Editing an antibody Fv against the phosphocarrier protein HPr

A glutamate at the end of HPr's last helix was the distinctive residue of this site, with heavy-chain loops gathered around both its side chain and its backbone. The target was the phosphocarrier protein HPr from Eubacteriales.

Target sequence: MKQLAVRVQSETGLHARPASQFVTEASRYSSEIKVQKNEKLVNGKSIMGILGLCVNTGDEIIIIAEGEDEAQAIEGINLLFEGGL

Starting Fv: VH: EVQLVESGGVVVQPGGSLRLSCAASGFTFSDYFMSWVRQAPGKGLEWVSLITRTGSIIYYADSVKGRFTISRDNSKNSLYLQMSSLRAEDTALYYCASSPPGPDYGHLRGMTVWGKGTTVTVSS VL: DIQMTQSPSSLSASVGDRVTITCQASQVIKDDLNWYQQKPGKAPKLLIYDATSLHTGVPSRFSGSGSGTDFTFTISSLQPEDIATYYCQQTRSRTSTFGPGTKVDIK

This is the structural model for those sequences.
Amino acid sequence: MKQLAVRVQSETGLHARPASQFVTEASRYSSEIKVQKNEKLVNGKSIMGILGLCVNTGDEIIIIAEGEDEAQAIEGINLLFEGGL
Amino acid sequence: EVQLVESGGVVVQPGGSLRLSCAASGFTFSDYFMSWVRQAPGKGLEWVSLITRTGSIIYYADSVKGRFTISRDNSKNSLYLQMSSLRAEDTALYYCASSPPGPDYGHLRGMTVWGKGTTVTVSS
Amino acid sequence: DIQMTQSPSSLSASVGDRVTITCQASQVIKDDLNWYQQKPGKAPKLLIYDATSLHTGVPSRFSGSGSGTDFTFTISSLQPEDIATYYCQQTRSRTSTFGPGTKVDIK
């Protein structure tokens, strides 16, 4: 299991296009991907889950990956946030 | 005015080492992903390496992995490529290029600013 | 690695002709496909990103379409200044790759 803590920089948080971009990236991996905000934990490959998490600009979230490609999943998602998501 | 200027390309022996530099100006260098792309004489483009804004993530093409090291110094607005164990097939014009920040551009790694390139010739 | 192919390898057309270039990826890359123009002796220039989006300042005669594995680049009315080699690039995988290029000449 691998984890990544990020602070969201996107001007729209994880809503609309940023949410779609996140789910698309997470779906590239066979690993289970979960996203945590505070006490709420959702499936990172579910657009409805991500939207329901209500992540806004400046919020801190934890990405949790577990599976055979968990290291690659964390790396790809980190690239997405390093680009300003 | 946005500019990228490469330097350091010379003729070098096989097995040798060489460091390329790329000086950036006219934009906030530390906000951009940077890439090296090469073009062998008469051939197409080959992506070589990418480094993210802080250098926390670095990717290499398989053809150069283990031999080339990309780095950046954001305080000097400079990108570097340290090449070692050079081979004849590394002979090329080496470009540096920048990709805009943000998920609409950064995820795509579209290279919007290119230098003129610096020529590396690996010859015995 | 994701391999990219382009067709044709070269073409000649008259000024005003519609020119079409295709690019194919060895696996699904969704919309993560860019098009570049490289004029003789010059650095490449980004024309299209995300398969269909025109980069700032690029003339509207250039367009892109497609998604998944099959992509098309079109010049609606070829101009003399469009003599160049055109490259597609996938940005889906960690190791980005270019297509082999399509050389466009005026006959």
């Amino acid at each position: 299991m691998k984890q990544l803590a990020v602070r969201v920089q996107s001007e729209t948080g994880l809503h609309a296009r940023p949410a779609s971009q996140f789910v698309t990236e997470a779906s590239r991996y066979s690993s289970e991907i979960k996203v945590q905000k505070n006490e709420k934990l959702v499936n990172g490959k579910s657009i409805m889950g991500i939207l329901g998490l209500c992540v806004n600009t400046g919020d801190e979230i934890i990405i949790i990956a577990e599976g055979e490609d968990e290291a690659q999943a964390i790396e790809g998602i980190n690239l997405l946030f390093e680009g300003g998501l | 005015e946005v500019q990228l200027v490469e330097s350091g390309g010379v003729v070098v022996q096989p097995g040798g080492s060489l460091r390329l530099s790329c000086a950036a100006s006219g934009f906030t260098f530390s906000d951009y992903f940077m890439s090296w792309v090469r073009q062998a004489p008469g051939k197409g483009l080959e992506w070589v390496s990418l480094i993210t804004r802080t250098g926390s993530i670095i990717y290499y093409a398989d053809s150069v992995k283990g031999r080339f090291t990309i780095s950046r110094d954001n305080s000097k607005n400079s990108l570097y490529l340290q090449m070692s164990s050079l081979r004849a097939e590394d002979t090329a014009l080496y470009y540096c290029a920048s990709s805009p920040p943000g998920p609409d551009y950064g995820h795509l790694r579209g290279m919007t600013v290119w230098g003129k390139g610096t020529t590396v010739t690996v010859s015995s | 690695d994701i391999q990219m192919t382009q067709s044709p390898s070269s073409l000649s057309a008259s000024v005003g002709d519609r020119v079409t270039i295709t690019c194919q990826a060895s696996q699904v890359i969704k919309d993560d496909l860019n098009w570049y123009q490289q004029k003789p002796g010059k650095a490449p220039k980004l024309l299209i990103y995300d398969a269909t989006s025109l980069h700032t300042g690029v003339p509207s005669r250039f367009s892109g379409s497609g998604s998944g594995t099959d992509f098309t680049f079109t010049i609606s009315s070829l101009q003399p200044e469009d003599i160049a080699t055109y490259y597609c690039q996938q940005t889906r995988s960690r190791t980005s790759t270019f297509g082999p290029g399509t050389k466009v000449d005026i006959k």

All structures and outcomes here were computed rather than measured, with each change in binding reflecting how a structure prediction model scored that mutant's interface. Numbering runs sequentially along each chain. Antibody residues are labelled heavy-chain or light-chain, and unlabelled residues belong to HPr.

At the start, that glutamate, E82, lay against heavy-chain F33 and I57 and accepted hydrogen bonds from heavy-chain R53 and S56. CDR-H3 reached R17 and Q21, while light-chain R92 sat near R28. Each mutant was compared with the parent, meaning the best design up to that point.

1. Heavy-chain Y59F and H107R together were predicted to diminish binding. In CDR-H2, the tyrosine had rested against E75 and L79, while the CDR-H3 histidine only grazed E25, R28 and L80. The mutant could not be placed reliably, so the lost hydroxyl and the added charge both remained possible causes.

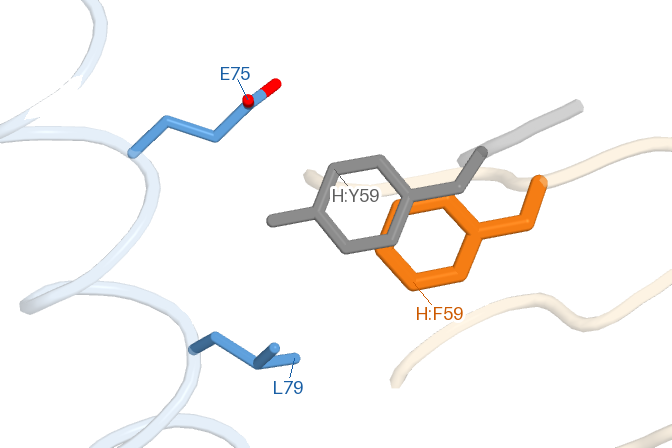
Heavy-chain Y59F beside E75 and L79, with the old side chain gray, the new one orange and target residues blue. These views use one predicted model apiece and draw its polar contacts as dashes; a bond that most other predictions lack is treated as absent in the text.

2. With heavy-chain D104E and light-chain R92K, the score was about level, and the parent stayed. The aspartate had formed a salt bridge with R17 and a hydrogen bond with Q21, but the longer glutamate hardly reached either, suggesting those bonds mattered little. The lysine left a positive charge near R28, and heavy-chain Y59 slipped off L79.

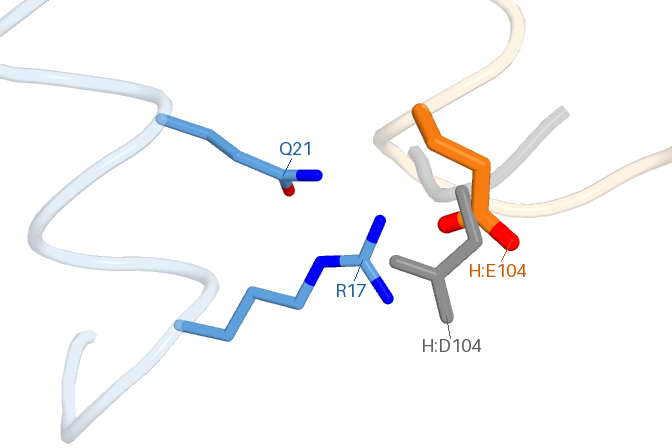
Heavy-chain D104E with R17 and Q21.

3. The calculation disfavored heavy-chain T54H combined with light-chain S93E. The threonine had only brushed E82, and the serine had no consistent target contact. No dependable pose emerged, and such sparse contacts did not explain the loss.

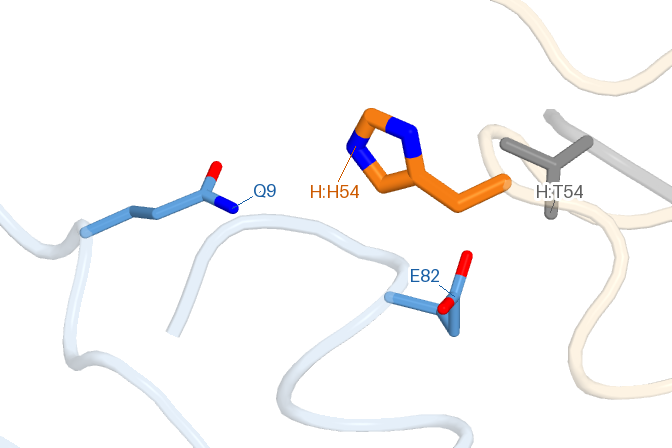
Heavy-chain T54H with Q9 and E82.

4. Light-chain R92Y improved the modelled interface and became the parent. This CDR-L3 arginine had faced the like charge of R28, whereas the tyrosine lay against Q72. Trading repulsion for a neutral ring probably helped, which would also explain why lysine had offered nothing. Elsewhere, heavy-chain H107 engaged E25 and R28 and heavy-chain L108 met G83, while heavy-chain R53 lost its bond to the E82 backbone.

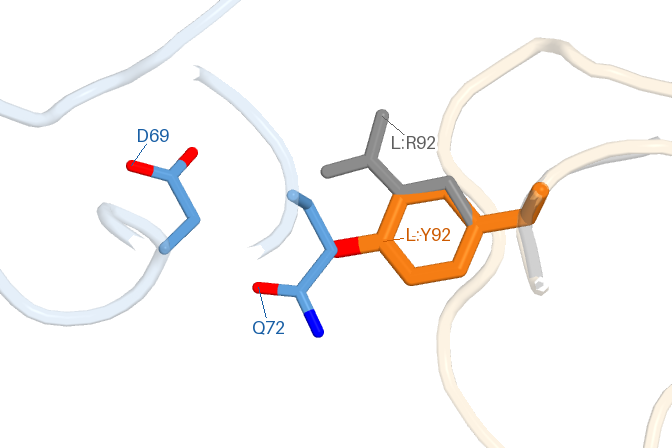
Light-chain R92Y with D69 and Q72, the old binder laid onto the new pose.

5. Heavy-chain R53K with Y59H was expected to be a much weaker binder. In the parent, the arginine lay against G83 and hydrogen-bonded to its backbone, while the tyrosine bonded to E75 and covered L79. Lysine lacks arginine's flat, branched tip, and histidine has less reach than tyrosine. Either could have mattered, but the model found no trustworthy placement.

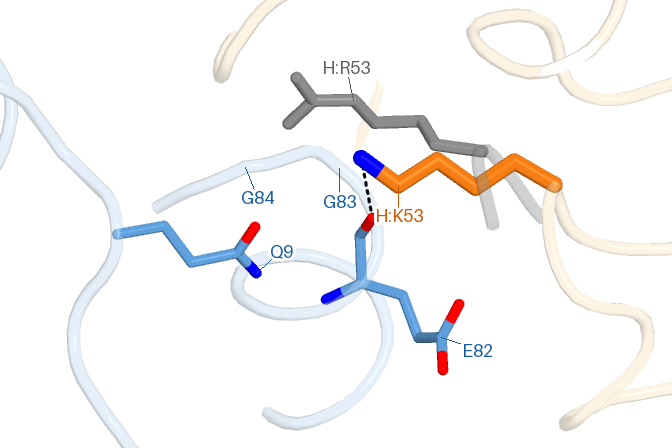
Heavy-chain R53K with Q9, E82, G83 and G84.

6. Heavy-chain F33W and I57L left predicted binding essentially unchanged and were not kept. Like the CDR-H1 phenylalanine, tryptophan covered L79, E82 and G83, and it added a hydrogen bond to the E82 backbone. Leucine retained N78 and L79 but let go of E82. The pose shifted, with heavy-chain T52 and R53 gaining hydrogen bonds and heavy-chain P103 losing packing, so gains and losses may have cancelled.

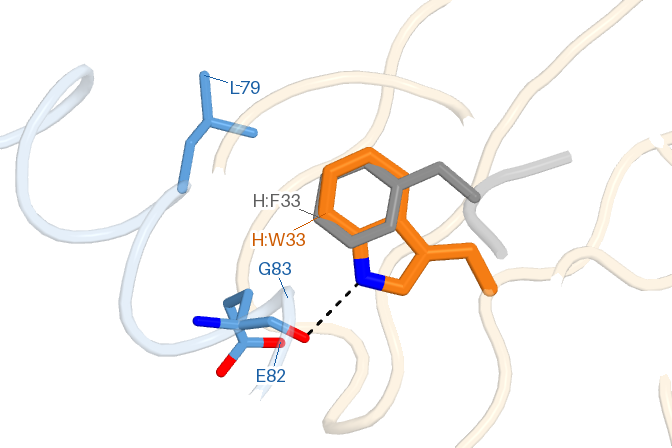
Heavy-chain F33W with L79, E82 and G83.

7. The mutant carrying heavy-chain S56N and G110A was superior by the score, and both edits were carried forward. Asparagine preserved serine's hydrogen bond to E82 and also nestled against that residue. Neither glycine nor alanine made steady target contact, though alanine could have stiffened CDR-H3. The gain, which belonged to the pair, came despite heavy-chain H107 releasing E25 and R28.

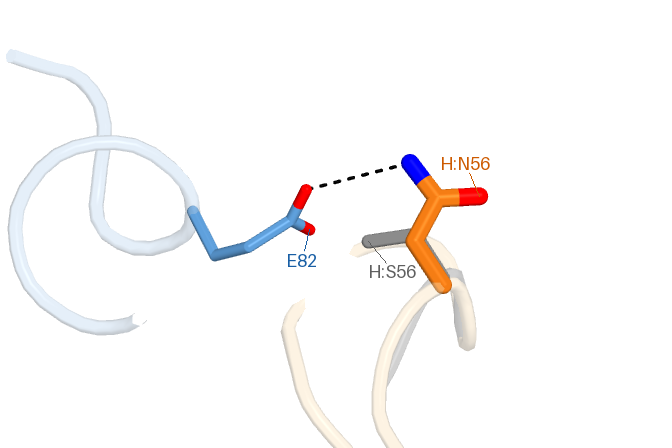
Heavy-chain S56N with E82.

8. When heavy-chain F33N and L108F were combined, the modelled interface deteriorated sharply. The original phenylalanine had spanned L79, E82 and G83, and the leucine had leaned on L80. The mutant's pose was too uncertain to read, but a small amide would cover that patch poorly, and a new ring might have crowded L80.

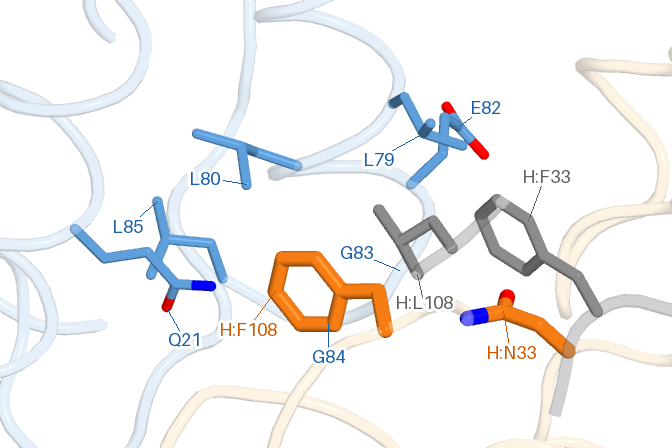
Heavy-chain L108F and F33N with Q21, L79, L80 and E82 through L85.

9. Heavy-chain F33H plus light-chain R94Y was strongly disfavored by the calculation. One edit put a smaller, more polar ring over L79, E82 and G83. The other removed an arginine that had lain along E75 and formed a salt bridge with it. With no reliable pose, the two costs could not be separated.

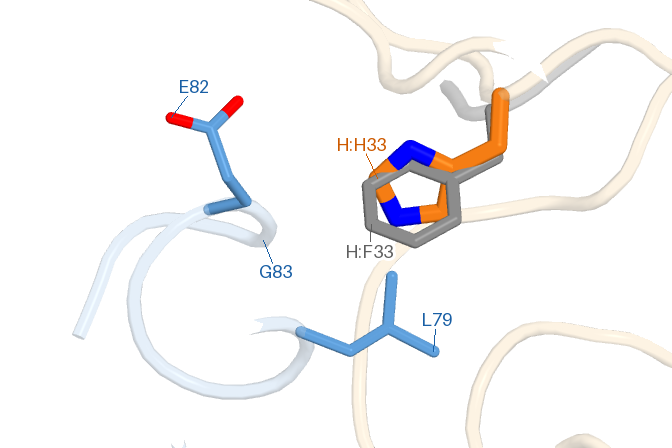
Heavy-chain F33H with L79, E82 and G83.

10. Heavy-chain P101S and light-chain D32N were predicted to diminish binding greatly. Serine sat more closely against G83 than proline had, but in CDR-L1 the salt bridge to R28 became a neutral hydrogen bond. Losing that charge pairing was a plausible cause, as was loosening CDR-H3 by removing a proline.

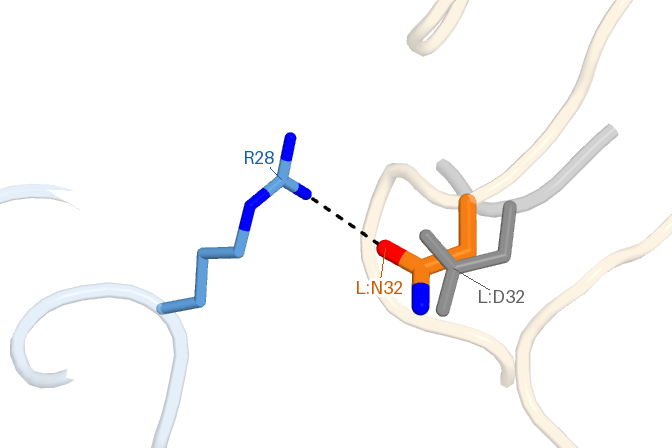
Light-chain D32N with R28.

11. On its own, heavy-chain Y59I proved far inferior by the score. Tyrosine had hydrogen-bonded to E75 and pressed against both E75 and L79, while isoleucine only skimmed E75. Hydrophobicity alone was apparently insufficient. A need for a long ring tipped with a hydroxyl would also fit the earlier phenylalanine and histidine mutants.

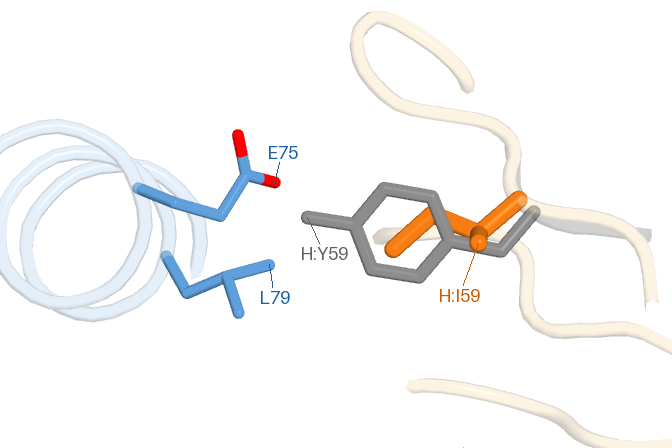
Heavy-chain Y59I with E75 and L79.

12. Heavy-chain N56S together with light-chain Y92Q was expected to be a weaker binder. The restored serine still bonded to E82 but lacked asparagine's packing, and glutamine made only glancing contact with R28 and Q72. Both edits gave up close contact, so the loss could have come from either.

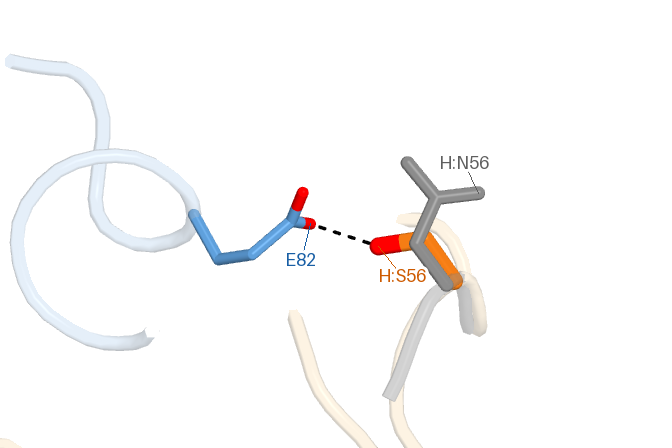
Heavy-chain N56S with E82.

13. The modelled interface deteriorated severely with heavy-chain T52R and D104N. The threonine had been tucked against E82, while the aspartate by now merely grazed L80. Arginine might seem a natural partner for glutamate, but it may have been too large for this spot. No credible pose was available to check that.

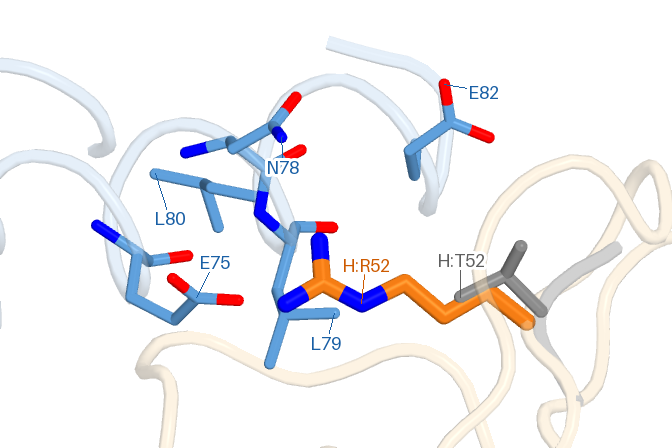
Heavy-chain T52R with E75, N78, L79, L80 and E82, the mutant laid onto the parent's pose.

14. Heavy-chain D104N, this time with L108I, was disfavored by the calculation. Asparagine stayed as marginal to L80 as aspartate had been. Isoleucine, which branches nearer the backbone, traded leucine's packing against L80 for faint contact with L79 and L80. The milder loss here suggested that heavy-chain T52R had contributed to the previous one.

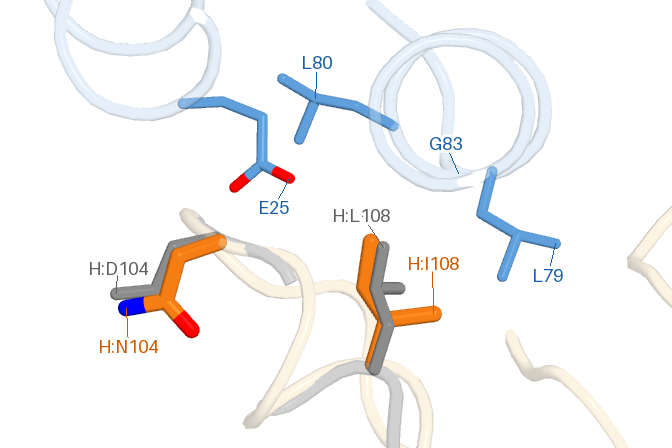
Heavy-chain L108I and D104N with E25, L79, L80 and G83.

15. Pairing heavy-chain R109H with light-chain D32Y gave a mutant far inferior by the score. Histidine lost arginine's slight contact with L79, and tyrosine replaced the R28 salt bridge with weak touches on Q21, T24 and R28. The pose moved, bringing light-chain Y92 onto R28 but pulling heavy-chain R53 off G83. Both mutants lacking light-chain D32 had fared badly, pointing to its charge, although each carried another edit.

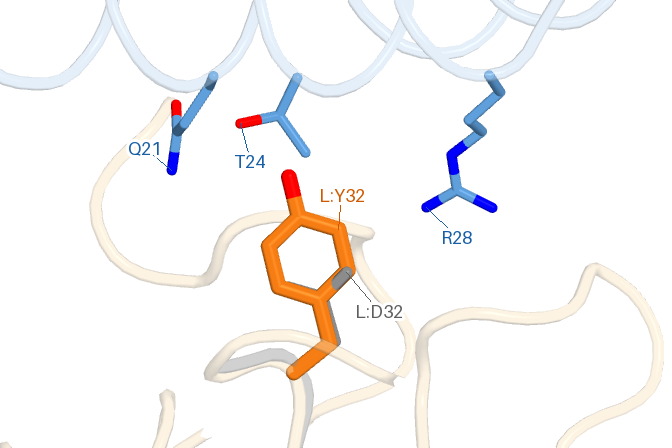
Light-chain D32Y with Q21, T24 and R28, the old binder laid onto the new pose.

16. Heavy-chain R53Q alone was predicted to diminish binding substantially. Arginine had rested on G83 and bonded to its backbone, whereas the glutamine mutant had no convincing pose. Since the lysine mutant had also scored poorly, arginine's reach and shape probably mattered as well as its charge.

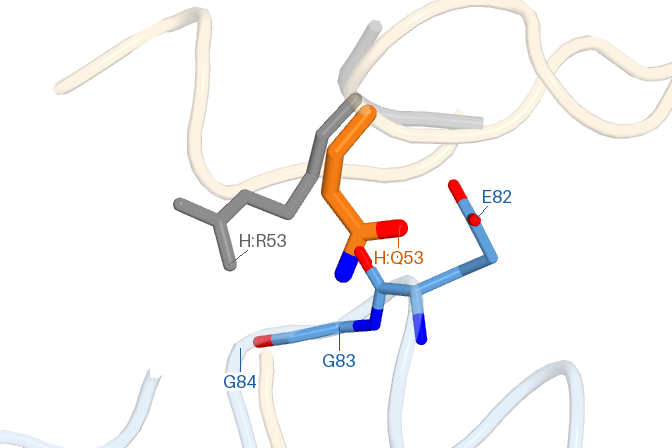
Heavy-chain R53Q with E82, G83 and G84, the mutant laid onto the parent's pose.

17. Heavy-chain G106R and H107M were predicted to boost binding, and this mutant became the parent. Neither original residue had held steady contact with HPr, and methionine made none either. The new arginine formed a salt bridge with E25 and lay against R28 despite their like charges. Heavy-chain Y105 also settled onto Q21, G83 and L85. The salt bridge was a likely contributor, though neither edit was tested alone.

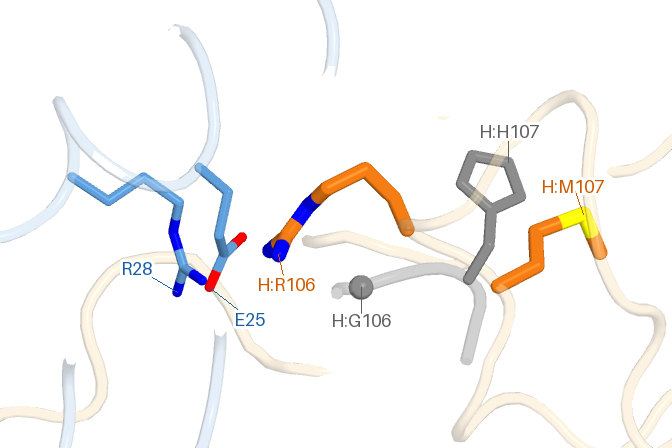
Heavy-chain G106R and H107M with E25 and R28.

18. With heavy-chain F33M, the design was expected to be a far weaker binder. Methionine kept L79 but lost phenylalanine's contacts with E82 and G83. Heavy-chain Y59 also left L79, and heavy-chain R106 lost its E25 salt bridge, although light-chain K30 gained a bond to the R28 backbone. Across all the substitutions here, a broad, largely nonpolar ring seemed to be what the patch needed.

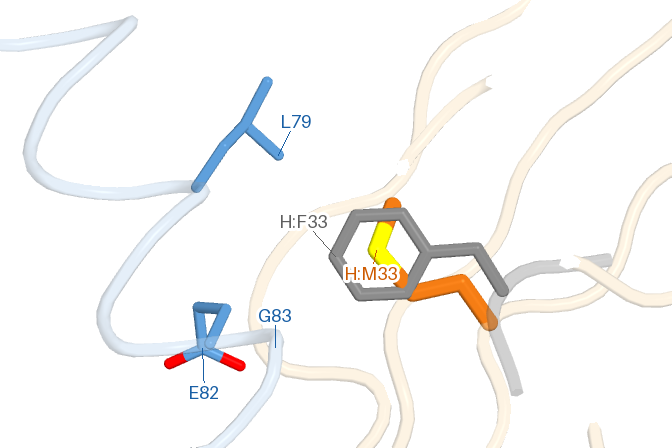
Heavy-chain F33M with L79, E82 and G83.

The best design overall was mutant 17, carrying light-chain R92Y and heavy-chain S56N, G106R, H107M and G110A. It was far superior to the start by the score, and its interface was predicted with confidence.

Final Fv: VH: EVQLVESGGVVVQPGGSLRLSCAASGFTFSDYFMSWVRQAPGKGLEWVSLITRTGNIIYYADSVKGRFTISRDNSKNSLYLQMSSLRAEDTALYYCASSPPGPDYRMLRAMTVWGKGTTVTVSS VL: DIQMTQSPSSLSASVGDRVTITCQASQVIKDDLNWYQQKPGKAPKLLIYDATSLHTGVPSRFSGSGSGTDFTFTISSLQPEDIATYYCQQTYSRTSTFGPGTKVDIK

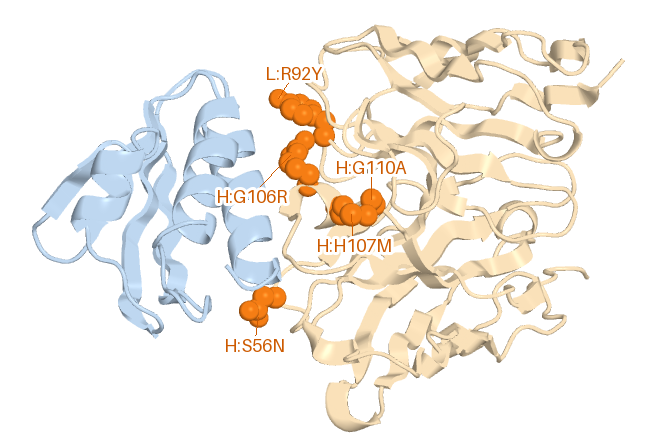
The whole final complex, with HPr pale blue, the Fv pale orange and side chains that differ from the start as orange spheres.

The predictions favored a binder centred on HPr's last helix and the loop after it. They preferred a large aromatic at heavy-chain 33 over L79, E82 and G83, arginine at heavy-chain 53 against the G83 backbone, and tyrosine at heavy-chain 59 spanning E75 and L79. Single edits supported each of these. Less directly, they favored compact hydrogen-bonding side chains at heavy-chain 52 and 56 beside E82, and leucine at heavy-chain 108.

Around that core, the calculation favored a neutral ring at light-chain 92 against Q72. Paired edits also pointed to complementary charges: light-chain D32 for R28, light-chain R94 for E75 and heavy-chain R106 for E25. The changes to avoid were shrinking the central aromatics, replacing heavy-chain R53, crowding E82, and leaving a positive charge near R28 with no acidic partner.